# Shaping a minibinder for a head-closure protein

The target is a head-closure protein with this sequence: MAVKQYPYKLKALIHSEGYFDQSTAEWTGGTSEWVDFGFCRDEGSTSKKQTEDGEFYIQTSVIYAPKSIKNIDKGTKVQVWDGDALRLEGNVVNFVKDQLHARIWL

The starting minibinder is: SERLRRQYQELRQFYEENLRYQRQLRRRLRRLRQQGAPEPHQRYVERQLENAREAKESLEEQLEALEEMIEREQ

Modelled complex:
């Protein structure tokens, strides 16, 4: 079985800016929705884990995605899914595109 | 290790960029309020600022842990 470059699904919690709908005379939008951002692969750097009240750890994670991915603002909450299993959730620390891929630090 | 120090410097730069980004958002929010912009426009910027604050907190936690790990290796 060949290993997929981007085997996981990336989702981001996107806040929309509202607007005044002149046809209804009401404000519309201004909501938050989880939006599918396509496929990705996460890689983590994990140090000692804090478990059961006594130990501590860091996790620094980088998500790789195709460079065609839509831009993601700093602070956006994102999730990485393997099917129905949540692998990772965090707020975007930085987002950079280069010639090969997009990188998202959490 | 050298890997930990590189991670620390990288996250430190992201932290400084986050602080600059928050200042930019605060200036934008101040302008919107002075201009009497509609409340949803102000709330949109407020949400962006809150998101940036959450990312800053994550960076602070990671930097603090990296500092401790680097000290233990010394």
């Amino acid at each position: 079985m060949a290993v997929k470059q981007y085997p996981y699904k990336l989702k981001a919690l996107i806040h929309s800016e509202g607007y005044f709908d002149q046809s209804t005379a009401e404000w519309t939008g201004g909501t938050s929705e989880w939006v599918d951002f396509g496929f990705c692969r996460d890689e983590g750097s994990t140090s000692k884990k804090q478990t059961e009240d006594g130990e501590f750890y860091i996790q620094t994670s980088v998500i790789y995605a195709p460079k065609s991915i839509k831009n993601i603002d700093k602070g956006t909450k994102v999730q990485v899914w393997d099917g129905d299993a949540l692998r990772l959730e965090g707020n975007v620390v930085n987002f950079v595109k280069d010639q090969l891929h997009a990188r998202i630090w959490l | 290790s050298e890997r930990l120090r590189r991670q620390y410097q990288e996250l430190r730069q992201f932290y400084e960029e986050n602080l600059r980004y928050q200042r930019q958002l605060r200036r934008r929010l101040r302008r919107l309020r002075q201009q009497g912009a509609p409340e949803p426009h102000q709330r949109y910027v407020e949400r962006q600022l809150e998101n940036a604050r959450e990312a800053k907190e994550s960076l602070e936690e990671q930097l603090e842990a990296l500092e401790e790990m680097i000290e233990r290796e010394q």

All structures and binding effects here are computed rather than measured, so they may be mistaken.

## Design 1: Q7→M and S58→N

In the starting design, our first baseline, the binder's Q7 in helix 1 only grazes target S45, while its S58 in helix 2 has no consistent partner. Together, Q7→M and S58→N are predicted to destabilize the complex severely.

The binder no longer has a reliable placement on the target, which the sparse original contacts do not explain.

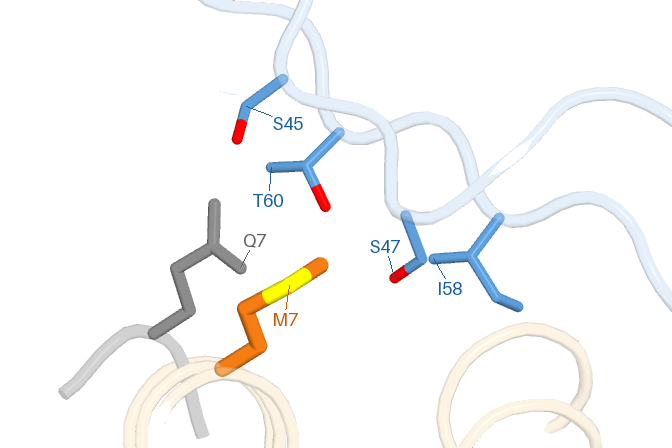
Q7→M near target S45, S47, I58 and T60, with the old side chain in gray, the new one in orange and target residues in blue. In every panel, a dashed line is a polar contact in that particular model; the text follows the consensus of the predictions, so the two can differ.

## Design 2: A65→L and L66→Q

These substitutions change neighbors in helix 2, where A65 rests against target I58 and the binder's L66 makes no lasting contact. The pair is expected to hurt a great deal.

No clear binding arrangement emerges. Leucine may be too bulky for alanine's spot, or polar glutamine may disturb the binder's own packing.

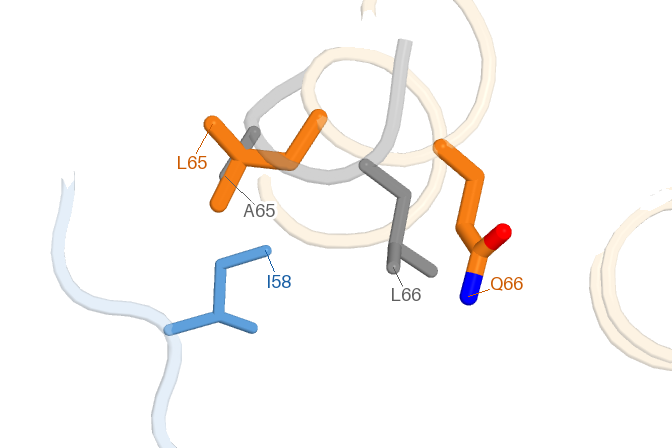
A65→L and L66→Q beside target I58.

## Design 3: H41→K

Near the start of helix 2, the binder's H41 lies against target E17 and W27. With H41→K, the design is predicted to bind better, and it becomes the baseline.

The lysine keeps the contact with target W27 and forms a salt bridge with target E17. It probably suits both partners, offering a hydrocarbon stem to the aromatic ring and a dependable positive charge to the glutamate.

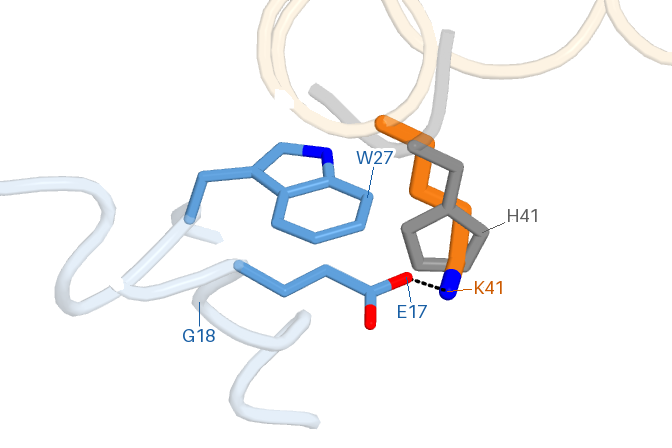
H41→K with target E17, G18 and W27.

## Design 4: N51→Y

Midway along helix 2, N51 sits against target G75. The predicted effect of N51→Y is strongly negative.

Where the binder sits becomes uncertain. Packing against glycine means approaching the target's backbone closely, so there may be no room for a tyrosine ring.

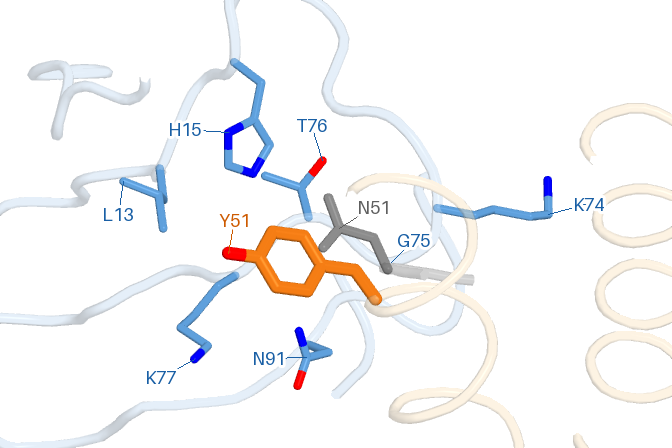
N51→Y among target residues including H15, G75 and N91.

## Design 5: E10→I and Q62→E

E10 in helix 1 leans on target W105, and Q62 in helix 2 hydrogen-bonds to the backbone of target L106. Combining E10→I with Q62→E is expected to hurt badly.

The prediction yields no trustworthy arrangement. Glutamate lacks glutamine's hydrogen-bond donor, which could matter at the target's backbone, but the branched isoleucine may also be responsible.

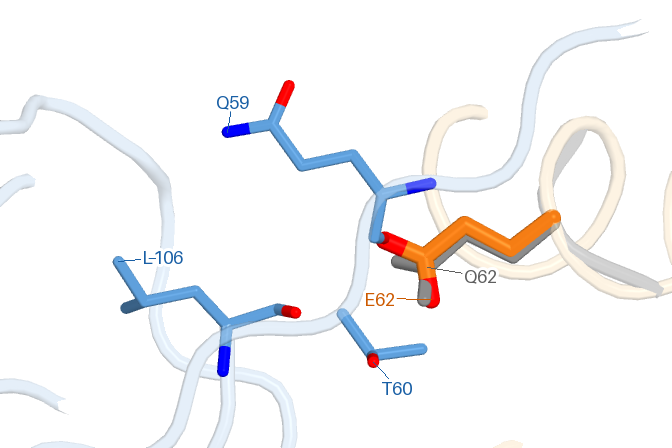
Q62→E near target Q59, T60 and L106, with the variant overlaid on the earlier pose.

## Design 6: E64→D and E68→W

Toward the end of helix 2, E64 has no regular partner and E68 just brushes target F56. E64→D and E68→W are predicted to stabilize the complex, and both join K41 in the baseline.

The aspartate forms a salt bridge with target K49, while the tryptophan lies against target K48 and Q50. A broad ring can cover the carbon-rich stems of those polar side chains, so either new interaction could account for the gain.

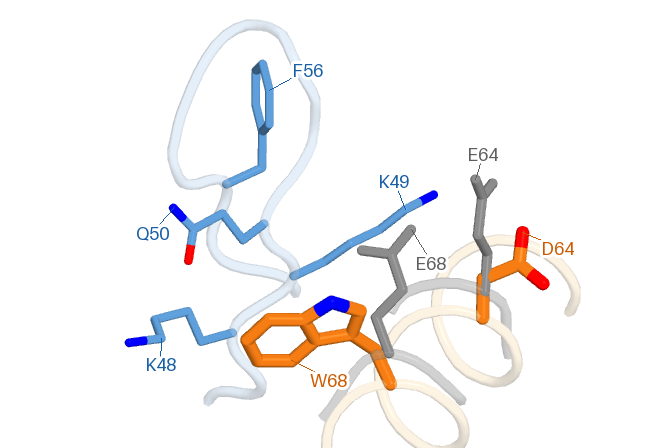
E68→W and E64→D with target K48, K49, Q50 and F56.

## Design 7: K41→H

The binder's K41 pairs with target E17 and touches target W27, and K41→H puts the original histidine back. The predicted effect is negative.

Histidine still touches both residues, but the salt bridge disappears. Since histidine is mostly uncharged at neutral pH, this supports the idea that lysine's advantage is its charge.

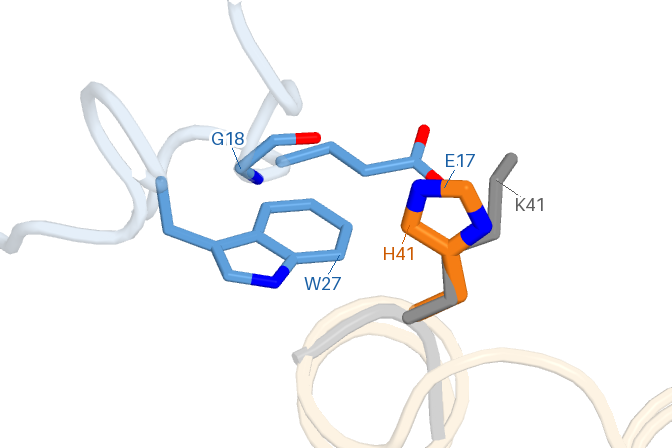
K41→H beside target E17, G18 and W27.

## Design 8: Q62→L

In the baseline, Q62 of helix 2 nestles against target T60 and hydrogen-bonds to both it and the backbone of target L106. A design carrying Q62→L is predicted to bind far worse.

Leucine only skims target I58 and Q59. Its side chain cannot form hydrogen bonds, and their loss is the likely cause.

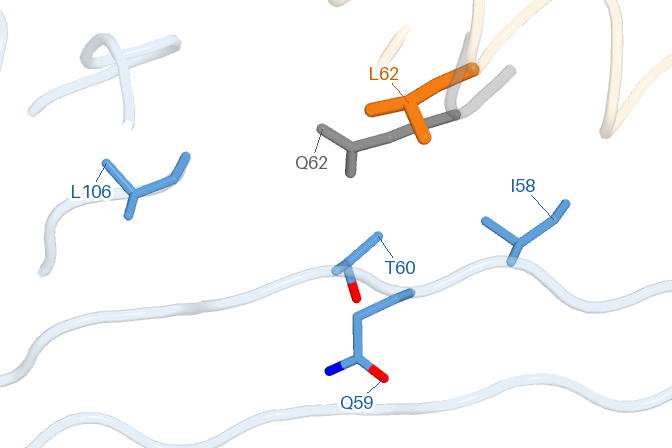
Q62→L with target I58, Q59, T60 and L106.

## Design 9: K41→E

K41→E reverses the charge of the binder lysine that meets target E17 and W27. This is predicted to destabilize the complex greatly.

The new glutamate sits close to the similarly charged target E17, and the two probably repel. The predictions at this position follow simple electrostatics: positive lysine leads, mostly neutral histidine follows, and negative glutamate trails.

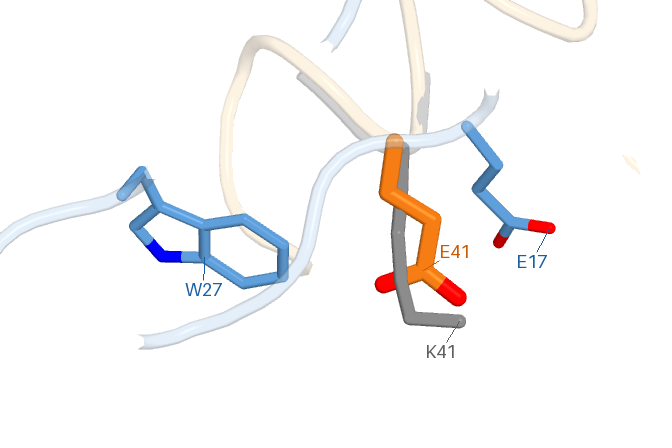
K41→E next to target E17 and W27.

## Design 10: E17→K and E61→D

The binder's own E17, in helix 1, lightly touches target K74 and N94, while its E61 in helix 2 rests on target I58. Making E17→K and E61→D together has a large negative predicted effect.

The lysine merely grazes target N94, and the aspartate holds no consistent contact. The shorter acid may fall short of target I58, and a positive charge may be unwelcome near target K74.

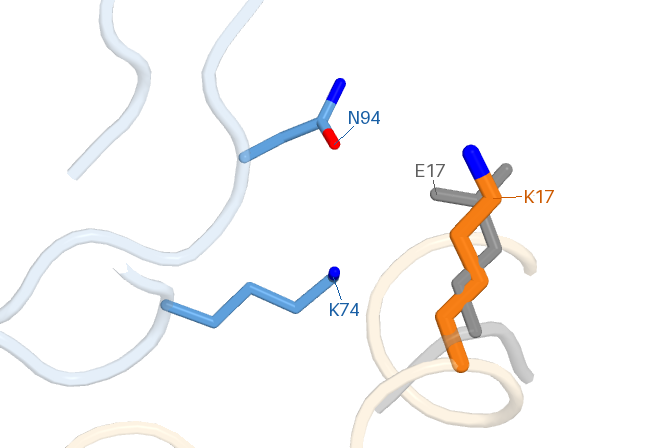
Binder E17→K with target K74 and N94.

## Design 11: A52→M and S58→L

In helix 2, A52 makes faint contact with target G75, as S58 does with target L106. With A52→M and S58→L, the binder is predicted to bind much worse.

It finds no convincing position on the target. Both substitutions add bulk where small residues already reach the surface, so crowding is plausible.

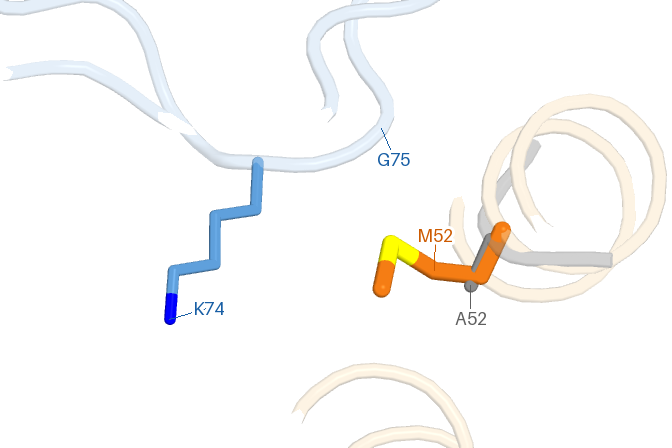
A52→M beside target K74 and G75.

## Design 12: Q7→N and L66→R

The binder's Q7 is just within reach of target S45 and T60, and its L66 brushes target S47. Q7→N plus L66→R is expected to hurt.

Asparagine has no stable partner, and arginine scarcely reaches target T60. The binder's M69 also loses its packing against target S47, suggesting a disturbance at the end of helix 2.

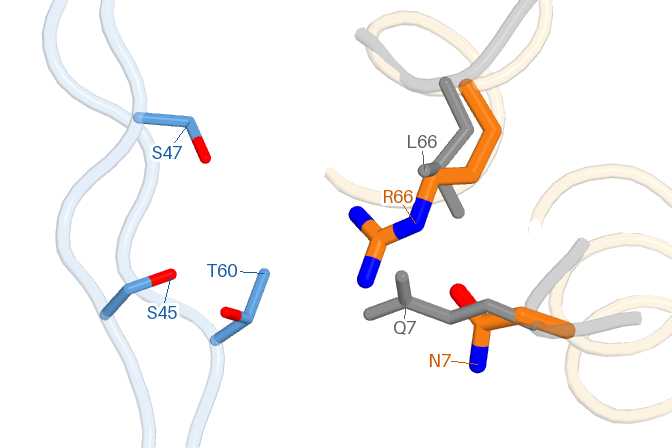
L66→R and Q7→N with target S45, S47 and T60.

## Design 13: F14→Y

F14 in helix 1 covers a patch formed by target V93, N94 and W105, and F14→Y adds a hydroxyl to its ring. The predicted effect is sharply negative.

Tyrosine touches and hydrogen-bonds to target N94 but loses target V93 and W105. Elsewhere, binder E54 gains a salt bridge with target K77, binder Y21 leaves target K74, and binder Q62 loses its hydrogen bond to target T60. The new polar contacts apparently cannot repay the lost hydrophobic packing and wider disruption.

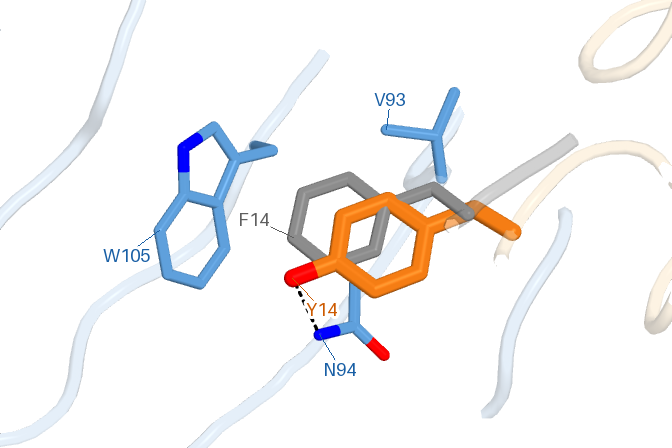
F14→Y with target V93, N94 and W105.

## Design 14: N51→D and D64→E

In helix 2, N51 rests on target G75 and D64 pairs with target K49. N51→D, combined with the reversion D64→E, is expected to help, and this design becomes the baseline.

The aspartate stays against target G75 and hydrogen-bonds to target H15, as asparagine does in the starting design. The glutamate keeps the salt bridge to target K49. In addition, binder E17 now forms a salt bridge with target K74, and binder A55 settles against target N91. A compact acid may suit the space beside the histidine, though neither substitution is tested alone.

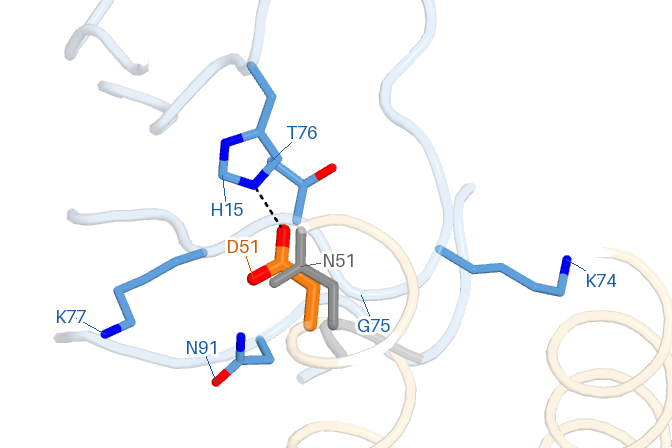
N51→D among target residues including H15, K74, G75 and N91.

## Design 15: Y44→I

Y44 in helix 2 stretches across target H15, S16 and E17. The Y44→I substitution is predicted to destabilize the complex.

Isoleucine touches the same residues, but binder K41 loses its packing and salt bridge with target E17, and binder E54 slips off target N91. The aromatic ring may help hold the helix where those contacts can form.

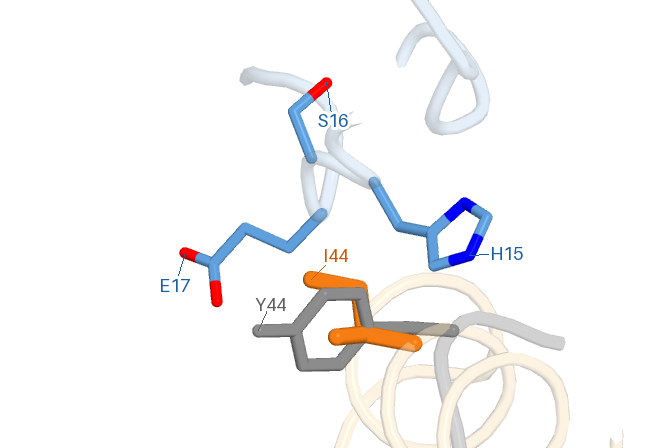
Y44→I alongside target H15, S16 and E17.

## Design 16: R47→H and A55→R

R47 in helix 2 lies along target H15 and hydrogen-bonds to the backbone of target G30, while the binder's A55 abuts target N91. R47→H and A55→R are expected to hurt severely.

No dependable picture of the complex results. Histidine may be too short for the backbone bond, or arginine too large for alanine's space.

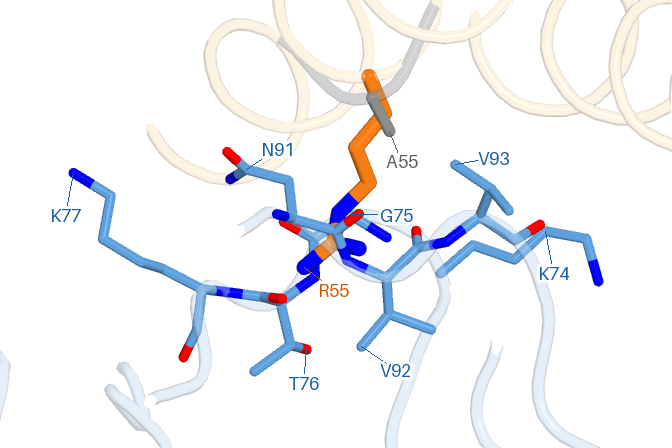
A55→R near target residues including G75, N91 and V93, with the variant overlaid on the earlier pose.

## Design 17: Q48→S and A55→G

Q48 in helix 2 has only glancing contact with target H15 and D73, and the binder's A55 sits on target N91. After Q48→S and A55→G, the design is predicted to bind far worse.

The binder docks differently, with serine hydrogen-bonding to target R87 and glycine skimming target K4 and Q5. Glycine removes a packing methyl group and tends to loosen helices, which may contribute, although the serine could matter too.

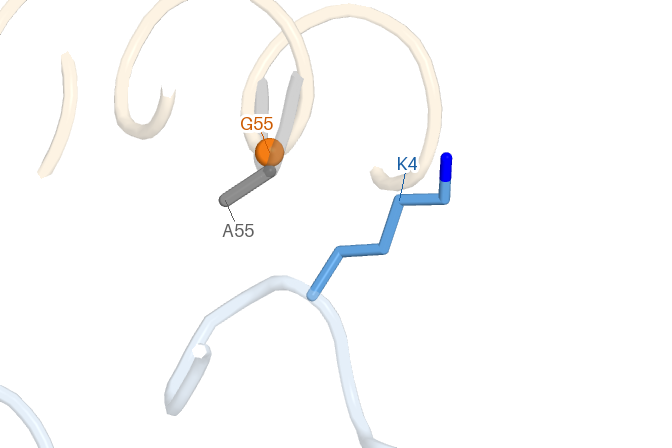
A55→G with target K4, with the previous binder overlaid on the variant's pose.

## The resulting binder

Design 14 is the best overall. It differs from the start by H41→K, N51→D and E68→W, has a confidently modelled interface, and is predicted to bind far better than the starting design.

Its sequence is: SERLRRQYQELRQFYEENLRYQRQLRRRLRRLRQQGAPEPKQRYVERQLEDAREAKESLEEQLEALEWMIEREQ

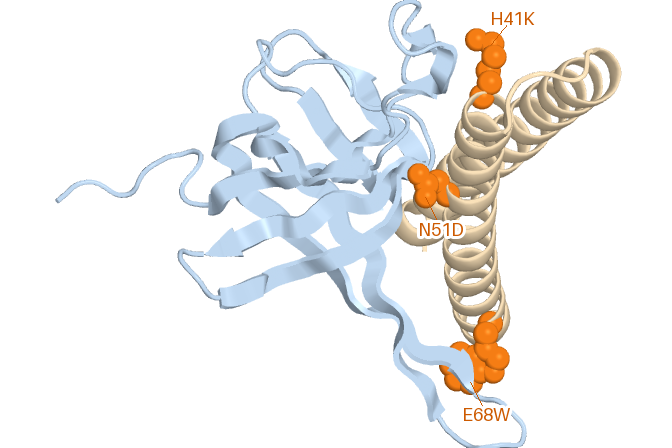
The whole final complex, with the target in pale blue, the binder in pale orange and side chains that differ from the start as orange spheres.

## What this target wants from a binder

The clearest lessons come from single substitutions. The predictions favor a positive charge at binder position 41 facing target E17, phenylalanine at 14 against target W105, tyrosine at 44 along target H15 to E17, and a hydrogen-bonding glutamine at 62 for target T60 and the L106 backbone.

Paired substitutions more tentatively favor a compact acid at binder position 51 near target H15, an acid at 64 for target K49, and a broad aromatic ring at 68 over target K48 to Q50.

The predictions disfavor an acid at binder position 41, a bulky ring at 51, an added hydroxyl at 14 and leucine at 62. They also suggest leaving the binder's small A52, A55, S58 and A65 alone, since every design that enlarges one is expected to bind far worse, though always alongside another change.